Nanobody substitutions at an interface with ClpS

The target was the ATP-dependent Clp protease adapter protein ClpS, from Gammaproteobacteria.

Target sequence: MGKTSDRLDEQHLAEEQVKDAVRPPSMYKVILINDDYTPMEFVIDVLQKFFSYDVERATQLMLRVHYQGKAVCGIYTAEVAETKAVHVNRYARENEHPLLCTLEKA

Starting nanobody, numbered sequentially along the chain, as is the target: QWQLVESGGGLVQAGGSLRLSCTASGFTFSELIMGWYRQTAGNEREWVAFILPTGIAVYADSVKGRFTISRDNAKNTVYLQMNSLKPEDTAVYYCAADPWNGPSFQHWGQGTPVTVSS

Structure prediction before any mutation:
């Protein structure tokens, strides 16, 4: 599993050595929200397909969504996080599930 | 008809260990997610750990690395090994059984109290 959080977005270039250090890009949590209708197997599929988890880790994270009500699937730059949320939500709706993927600033 | 019977609670000093057990009867155990919730006075129950028939388990952040959930399908029993106990772990611990598929319909035991003294 690779995290993108330690990769700086080149678009956040700043004048190095200006009074303040270059700000790191804002990072966002990509979060799955539990609901009473989306099958557990579908959540596992989403985690494998869009977040590259193997089946064991996807299953563990699905259980966390189920029992804790939500879980962080990963932390990314704003553009990457938004893309993942859009793709997950589209995939869920195409499969007629109400699964919700949201963003939260890290 | 269904029963979940917890055991193993008691009084223990901080840093100590306890092992909770829960025996299920009247269920098809191999089809259940088994686990534990806990509840302190005046608060909602919070989940602790759950385990699939396959052995895949999940833990609440507050207990990860200190608690281990396991199951013995031949004995219809789930265990919670609680190590490095803290006063914050003081609660009534409830065994829970949860169907793998379909809408969640949890079944609860009577609870076993655990007190961790400073």
């Amino acid at each position: 599993m690779g995290k993108t959080s330690d990769r700086l977005d080149e678009q956040h270039l700043a004048e190095e050595q200006v009074k303040d250090a270059v700000r790191p890009p804002s990072m966002y949590k990509v979060i799955l929200i539990n609901d009473d209708y989306t099958p557990m197997e579908f959540v596992i599929d989403v985690l494998q397909k869009f977040f590259s988890y193997d089946v064991e880790r996807a299953t563990q994270l699905m259980l966390r969504v189920h029992y804790q009500g939500k879980a962080v699937c990963g932390i990314y730059t704003a553009e990457v996080a938004e893309t993942k949320a859009v793709h997950v939500n589209r995939y869920a709706r195409e499969n007629e599930h109400p699964l919700l993927c949201t963003l939260e600033k890290a | 008809q269904w029963q979940l019977v917890e055991s193993g609670g008691g009084l223990v000093q901080a840093g100590g260990s306890l092992r909770l057990s829960c025996t299920a009867s009247g269920f098809t155990f191999s089809e259940l997610i088994m686990g534990w919730y806990r509840q302190t006075a005046g608060n909602e129950r919070e989940w602790v750990a759950f385990i699939l028939p396959t052995g895949i388990a999940v833990y609440a952040d507050s207990v990860k690395g200190r608690f281990t959930i396991s199951r013995d399908n031949a004995k219809n029993t789930v265990y919670l090994q609680m190590n490095s106990l803290k006063p914050e772990d003081t609660a009534v611990y409830y065994c829970a059984a949860d169907p793998w598929n379909g809408p969640s319909f949890q079944h609860w035991g009577q609870g076993t109290p655990v007190t961790v003294s400073s």

All structures and effects on binding here were computed, and none has been tested by experiment.

Step 1. The nanobody substitutions I33->T in CDR1 and S104->H in CDR3 left predicted binding about the same. S104 had only grazed the target's H66, whereas histidine lay against D36, M40 and H66 and hydrogen-bonded to the target backbone at D36 and T38. However, the pose shifted, and binder residues 33 and 47 both lost the target's Y67. Gains and losses may have cancelled, and the starting design remained the parent, the best design so far.

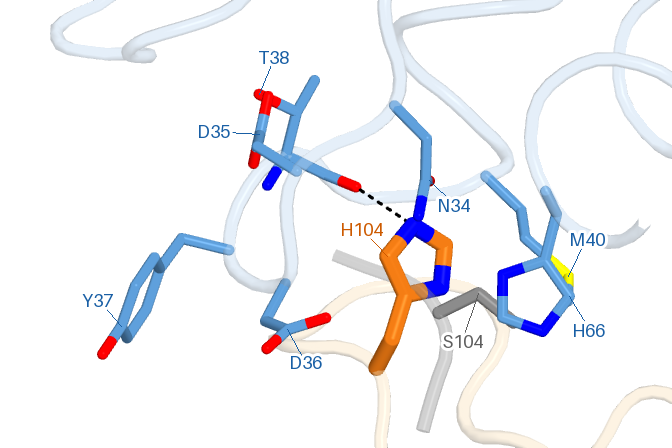
S104->H near target D36, T38, M40 and H66, with the old binder laid onto the new pose, the old side chain gray, the new one orange and target residues blue. Each close-up shows one of several predicted models, with close polar atoms joined by dashes; the text follows the consensus of the predictions, so the two can differ.

Step 2. In CDR2, I56->N with A57->Y was predicted to be tolerated, without benefit. I56 had rested on the target's helical residues E56 and T59, and the backbone of A57 had hydrogen-bonded to target Q60. Their replacements only brushed the target. In the shifted pose, binder W47, F50 and L52 found new contacts along that helix, perhaps compensating. Neither substitution was kept.

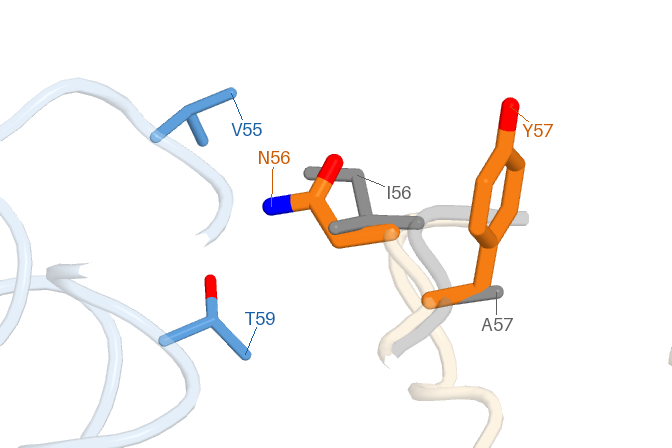
I56->N and A57->Y with target V55 and T59, the old binder laid onto the new pose.

Step 3. Combining F50->Y in CDR2 with N101->R in CDR3 gave a poorer predicted binder. Locally, both looked reasonable: tyrosine kept the target's Y67 and added L63, while arginine turned a glancing contact with target E41 into a salt bridge. But the pose moved, taking binder I33 off target Y67, and framework residue W47 off target Y67 and Q68. Those losses may have outweighed the new charge pair, though neither substitution could be blamed alone.

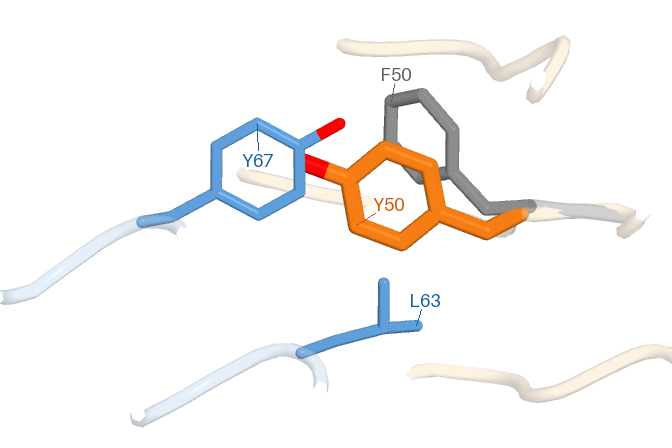
F50->Y beside target L63 and Y67, the old binder laid onto the new pose.

Step 4. Q106->R, in CDR3, was expected to hurt severely. The glutamine had made only marginal contact with the target's Y67, yet the variant could not be placed reliably on ClpS. So faint a contact did not explain so large an effect.

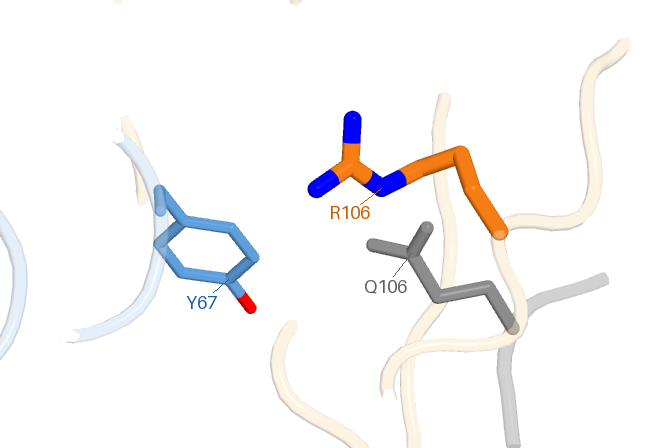
Q106->R near target Y67.

Step 5. The CDR2 substitution I56->L was predicted to be damaging. Leucine kept the target's T59 but exchanged E56 for V55. The pose shifted, and again binder I33 lost target Y67, while binder W47 lost Y67 and Q68. Leucine and isoleucine have the same size and branch at different carbons, so shape seemed to matter here beyond hydrophobicity. The parent stayed unchanged.

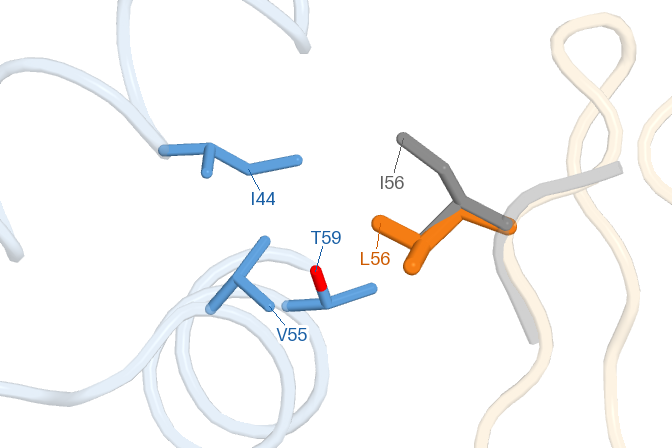
I56->L with target I44, V55 and T59, the old binder laid onto the new pose.

Step 6. With G102->R in CDR3, the nanobody became a far better predicted binder. Glycine had made no lasting contact. Arginine reached a target loop, lying against Y37 and hydrogen-bonding to N34, to the backbone of D35 and T38, and to H66 on a neighboring helix. Binder W47 also gained a hydrogen bond to target Q68. A long side chain ending in several hydrogen-bond donors probably suited the loop's backbone oxygens. This variant became the parent.

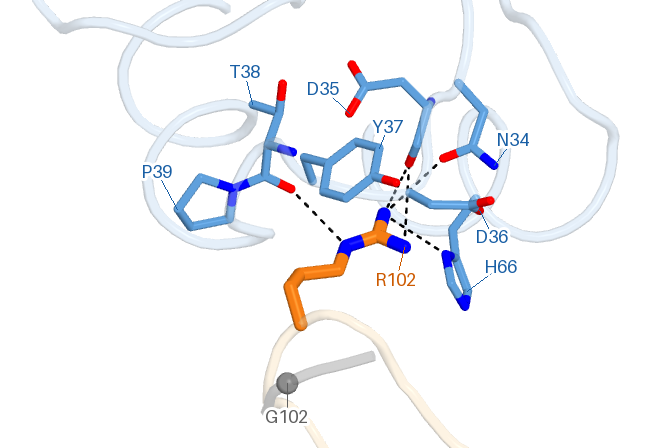
G102->R with the target loop from N34 to P39 and target H66.

Step 7. L52->I, in CDR2, was expected to help. Both side chains leaned on the target's L63, and the new contact appeared elsewhere, between binder W100 and target I44. The different branching may have seated the binder more snugly on this hydrophobic surface, although the contacts gave little evidence of how. I52 was carried forward.

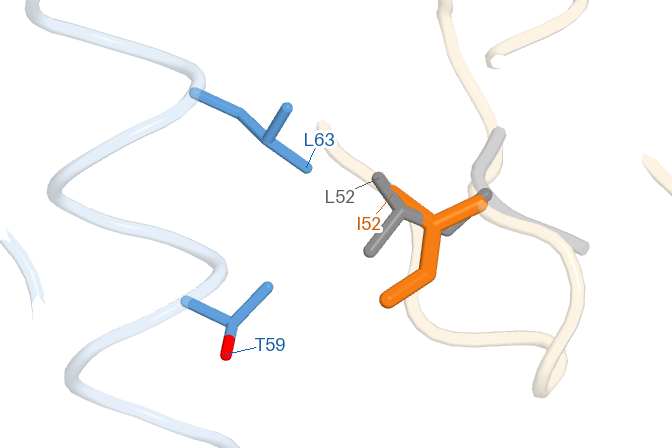
L52->I beside target T59 and L63.

Step 8. A57->R in CDR2 produced a far poorer predicted binder. Alanine's backbone hydrogen bond to the target's Q60 disappeared, and arginine merely skimmed target E56. Despite some new contacts elsewhere, binder I33 and W47 lost target Y67, and binder V58 lost target R64. Bulk alone was an unconvincing explanation, since tyrosine had been tolerated here alongside N56. Arginine's particular shape or charge may have unsettled the loop, and it was not kept.

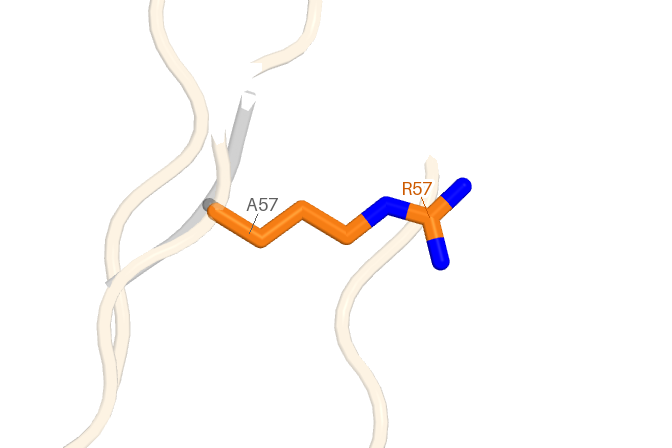
A57->R, the old binder laid onto the new pose, with no target residue close enough to draw.

Step 9. Pairing A57->R with W100->F in CDR3 was predicted to be very damaging. Position 57 again lost its bond to the target's Q60. Tryptophan had covered target M40, E41, I44 and M62 and hydrogen-bonded to E41, while the smaller phenylalanine kept only the packing against M40 and E41. Binder R102 also lost its bonds to target N34 and D35. Because A57->R had done great harm alone, this step said little about the cost of phenylalanine.

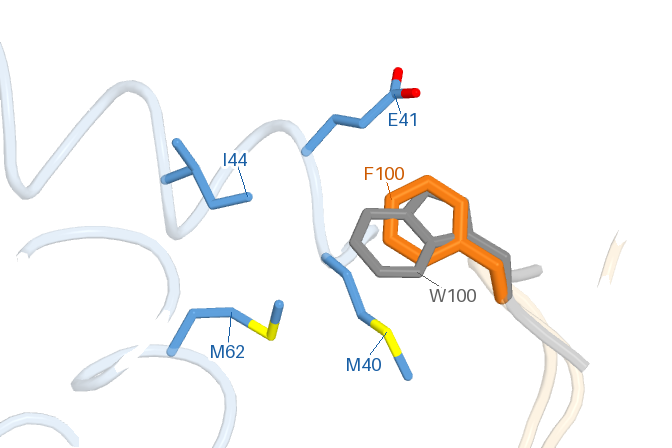
W100->F with target M40, E41, I44 and M62.

Step 10. R102->L in CDR3 was expected to hurt. Leucine found no stable partner, giving up arginine's hydrogen bonds to the target's N34, D35, T38 and H66 and its contact with P39. Taken with the earlier glycine, this suggested that the site rewarded reach and hydrogen bonding, which a hydrophobic side chain of this length could not supply. The parent kept R102.

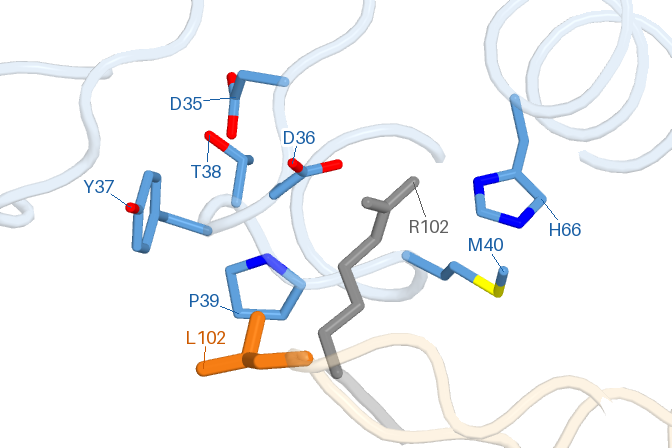
R102->L with target residues D35 to M40 and H66.

Step 11. In CDR1, I33->F was predicted to be highly damaging. Isoleucine had nestled against the target's M40 and Y67, and with phenylalanine no dependable binding arrangement emerged. The smaller threonine had been tolerated alongside H104, so a plausible reading was that the space could not accommodate a rigid aromatic ring.

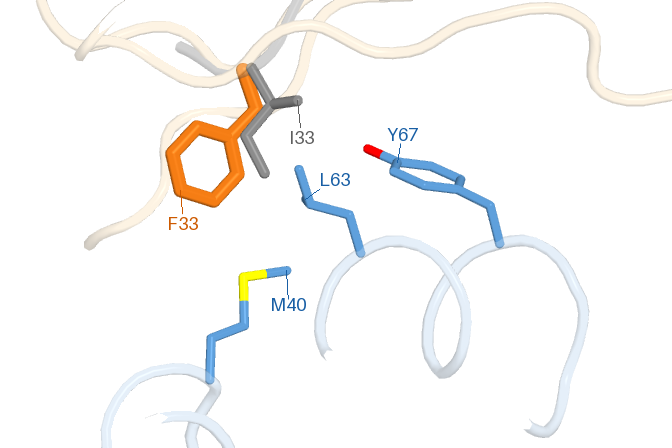
I33->F with target M40, L63 and Y67, the variant laid onto the parent's pose.

Step 12. The CDR3 pair P99->Y and W100->F was expected neither to help nor to hurt. Neither proline nor tyrosine at 99 engaged the target consistently. F100 held the target's M40 and M62 but let go of E41 and I44, and binder R102 lost its bonds to target N34, D35 and T38. The contacts did not explain why these losses cost so little. A smaller aromatic residue at 100 appeared acceptable, at least beside Y99, but the parent was retained.

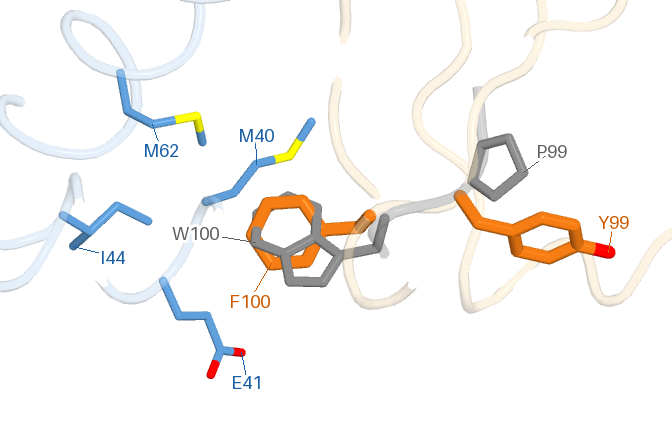
W100->F and P99->Y with target M40, E41, I44 and M62.

Step 13. Together, I52->M and V58->Q in CDR2 were predicted to be advantageous. Isoleucine had contacted the target's L63, and the longer, flexible methionine spread across T59, M62 and L63. Glutamine preserved valine's contacts with target L63 and R64 and added Q60, including a hydrogen bond to its backbone. Broader coverage of this helix may have outweighed the losses in CDR3, where W100 gave up target M62 and its bond to E41, and R102 its bond to target N34. Both substitutions entered the parent, their separate contributions unknown.

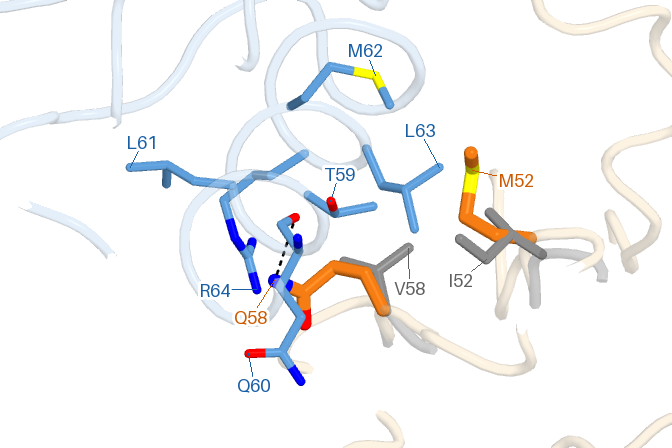
V58->Q and I52->M along target residues T59 to R64.

Step 14. F50->I with I56->T, both in CDR2, made a much poorer predicted binder. In the parent, F50 had met the target's Y67, and I56 had sat against target E56 and T59. The variant had no trustworthy placement from which to read new contacts. Removing an aromatic ring while making position 56 smaller and more polar may have stripped away too much packing.

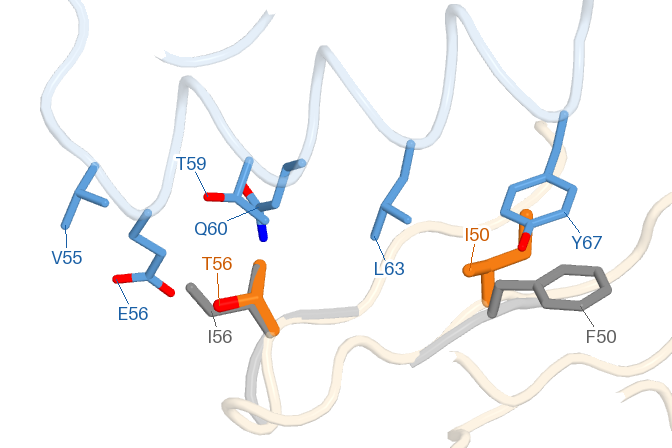
I56->T and F50->I with target E56, T59, L63 and Y67, the variant laid onto the parent's pose.

Step 15. I56->T in CDR2, now with W100->N in CDR3, was expected to hurt greatly. Again the complex could not be modeled with confidence. Small, polar asparagine was probably a poor replacement for tryptophan's broad face against the target's M40 and E41. Yet T56 was shared with the previous step and never tried alone, so the blame could not be divided. The parent stood.

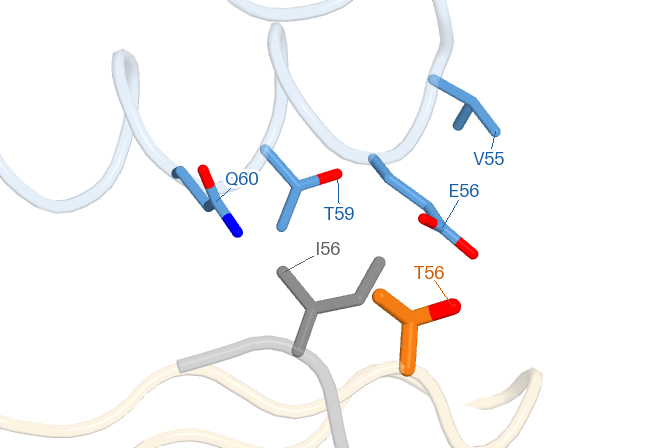
I56->T with target V55, E56, T59 and Q60.

Step 16. Q58->V in CDR2 and N101->R in CDR3 yielded a better predicted binder. The restored valine kept the target's L63 and R64 but lost Q60, and neither residue at 101 made a persistent contact. Binder R102 gained contact with target D36, while binder M52 lost target M62 and binder A57 lost its bond to Q60. These changes did not readily explain the gain. Extra positive charge near the target's acidic residues may have contributed, but N101->R was never isolated and had been part of a poorer pair in step 3. Both substitutions were kept.

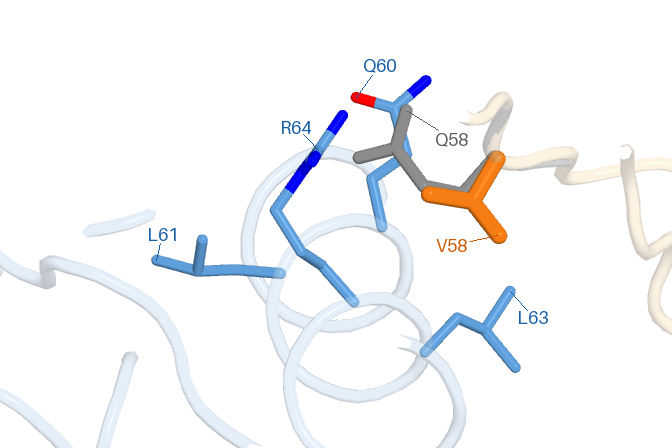
Q58->V with target Q60, L61, L63 and R64.

The design from step 16 was the best overall. It differed from the start by L52->M, N101->R and G102->R, and was a far better predicted binder, with a confidently modeled interface.

Final nanobody: QWQLVESGGGLVQAGGSLRLSCTASGFTFSELIMGWYRQTAGNEREWVAFIMPTGIAVYADSVKGRFTISRDNAKNTVYLQMNSLKPEDTAVYYCAADPWRRPSFQHWGQGTPVTVSS

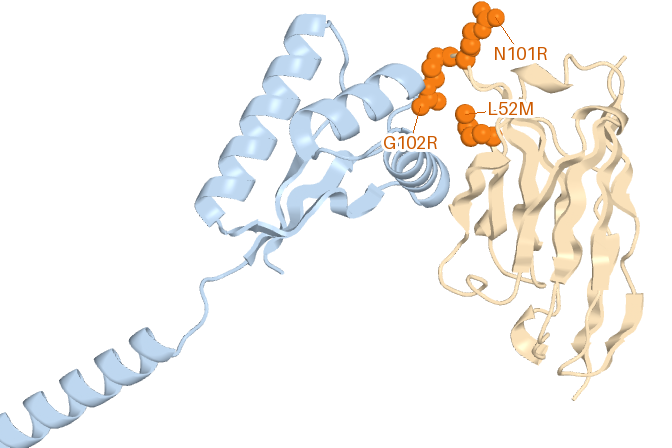
The whole final complex, with ClpS pale blue, the nanobody pale orange and the side chains that differ from the start as orange spheres.

So what did ClpS want from a binder? Most clearly, the predictions favored arginine at binder position 102, long enough to donate hydrogen bonds to the target backbone at D35 and T38. They also favored well-fitted hydrophobic side chains along the target's helices: isoleucine at 33 against M40, L63 and Y67, methionine or isoleucine at 52 against L63, isoleucine at 56 against E56 and T59, and an aromatic ring at 100 against M40. Valine and glutamine at 58 each covered target L63 and R64, with valine in the best design.

Around these, the best model retained binder W47 and F50 against target Y67, hydrogen bonds from binder D98 to target H66 and Y67, and a hold on target R64 through the binder's Y59 backbone and D61 salt bridge. Of those binder residues only F50 was varied, and never alone, so their importance was inferred mainly from structure.

The predictions argued against phenylalanine at 33, leucine at 56 or 102, and arginine at 57 or 106, as well as the pairs that replaced F50 or introduced T56. Variants that pulled W47 away from the target's Y67 never improved on their parent, whatever they gained elsewhere. The largest predicted gain came from reaching the target's loop while leaving that packing in place.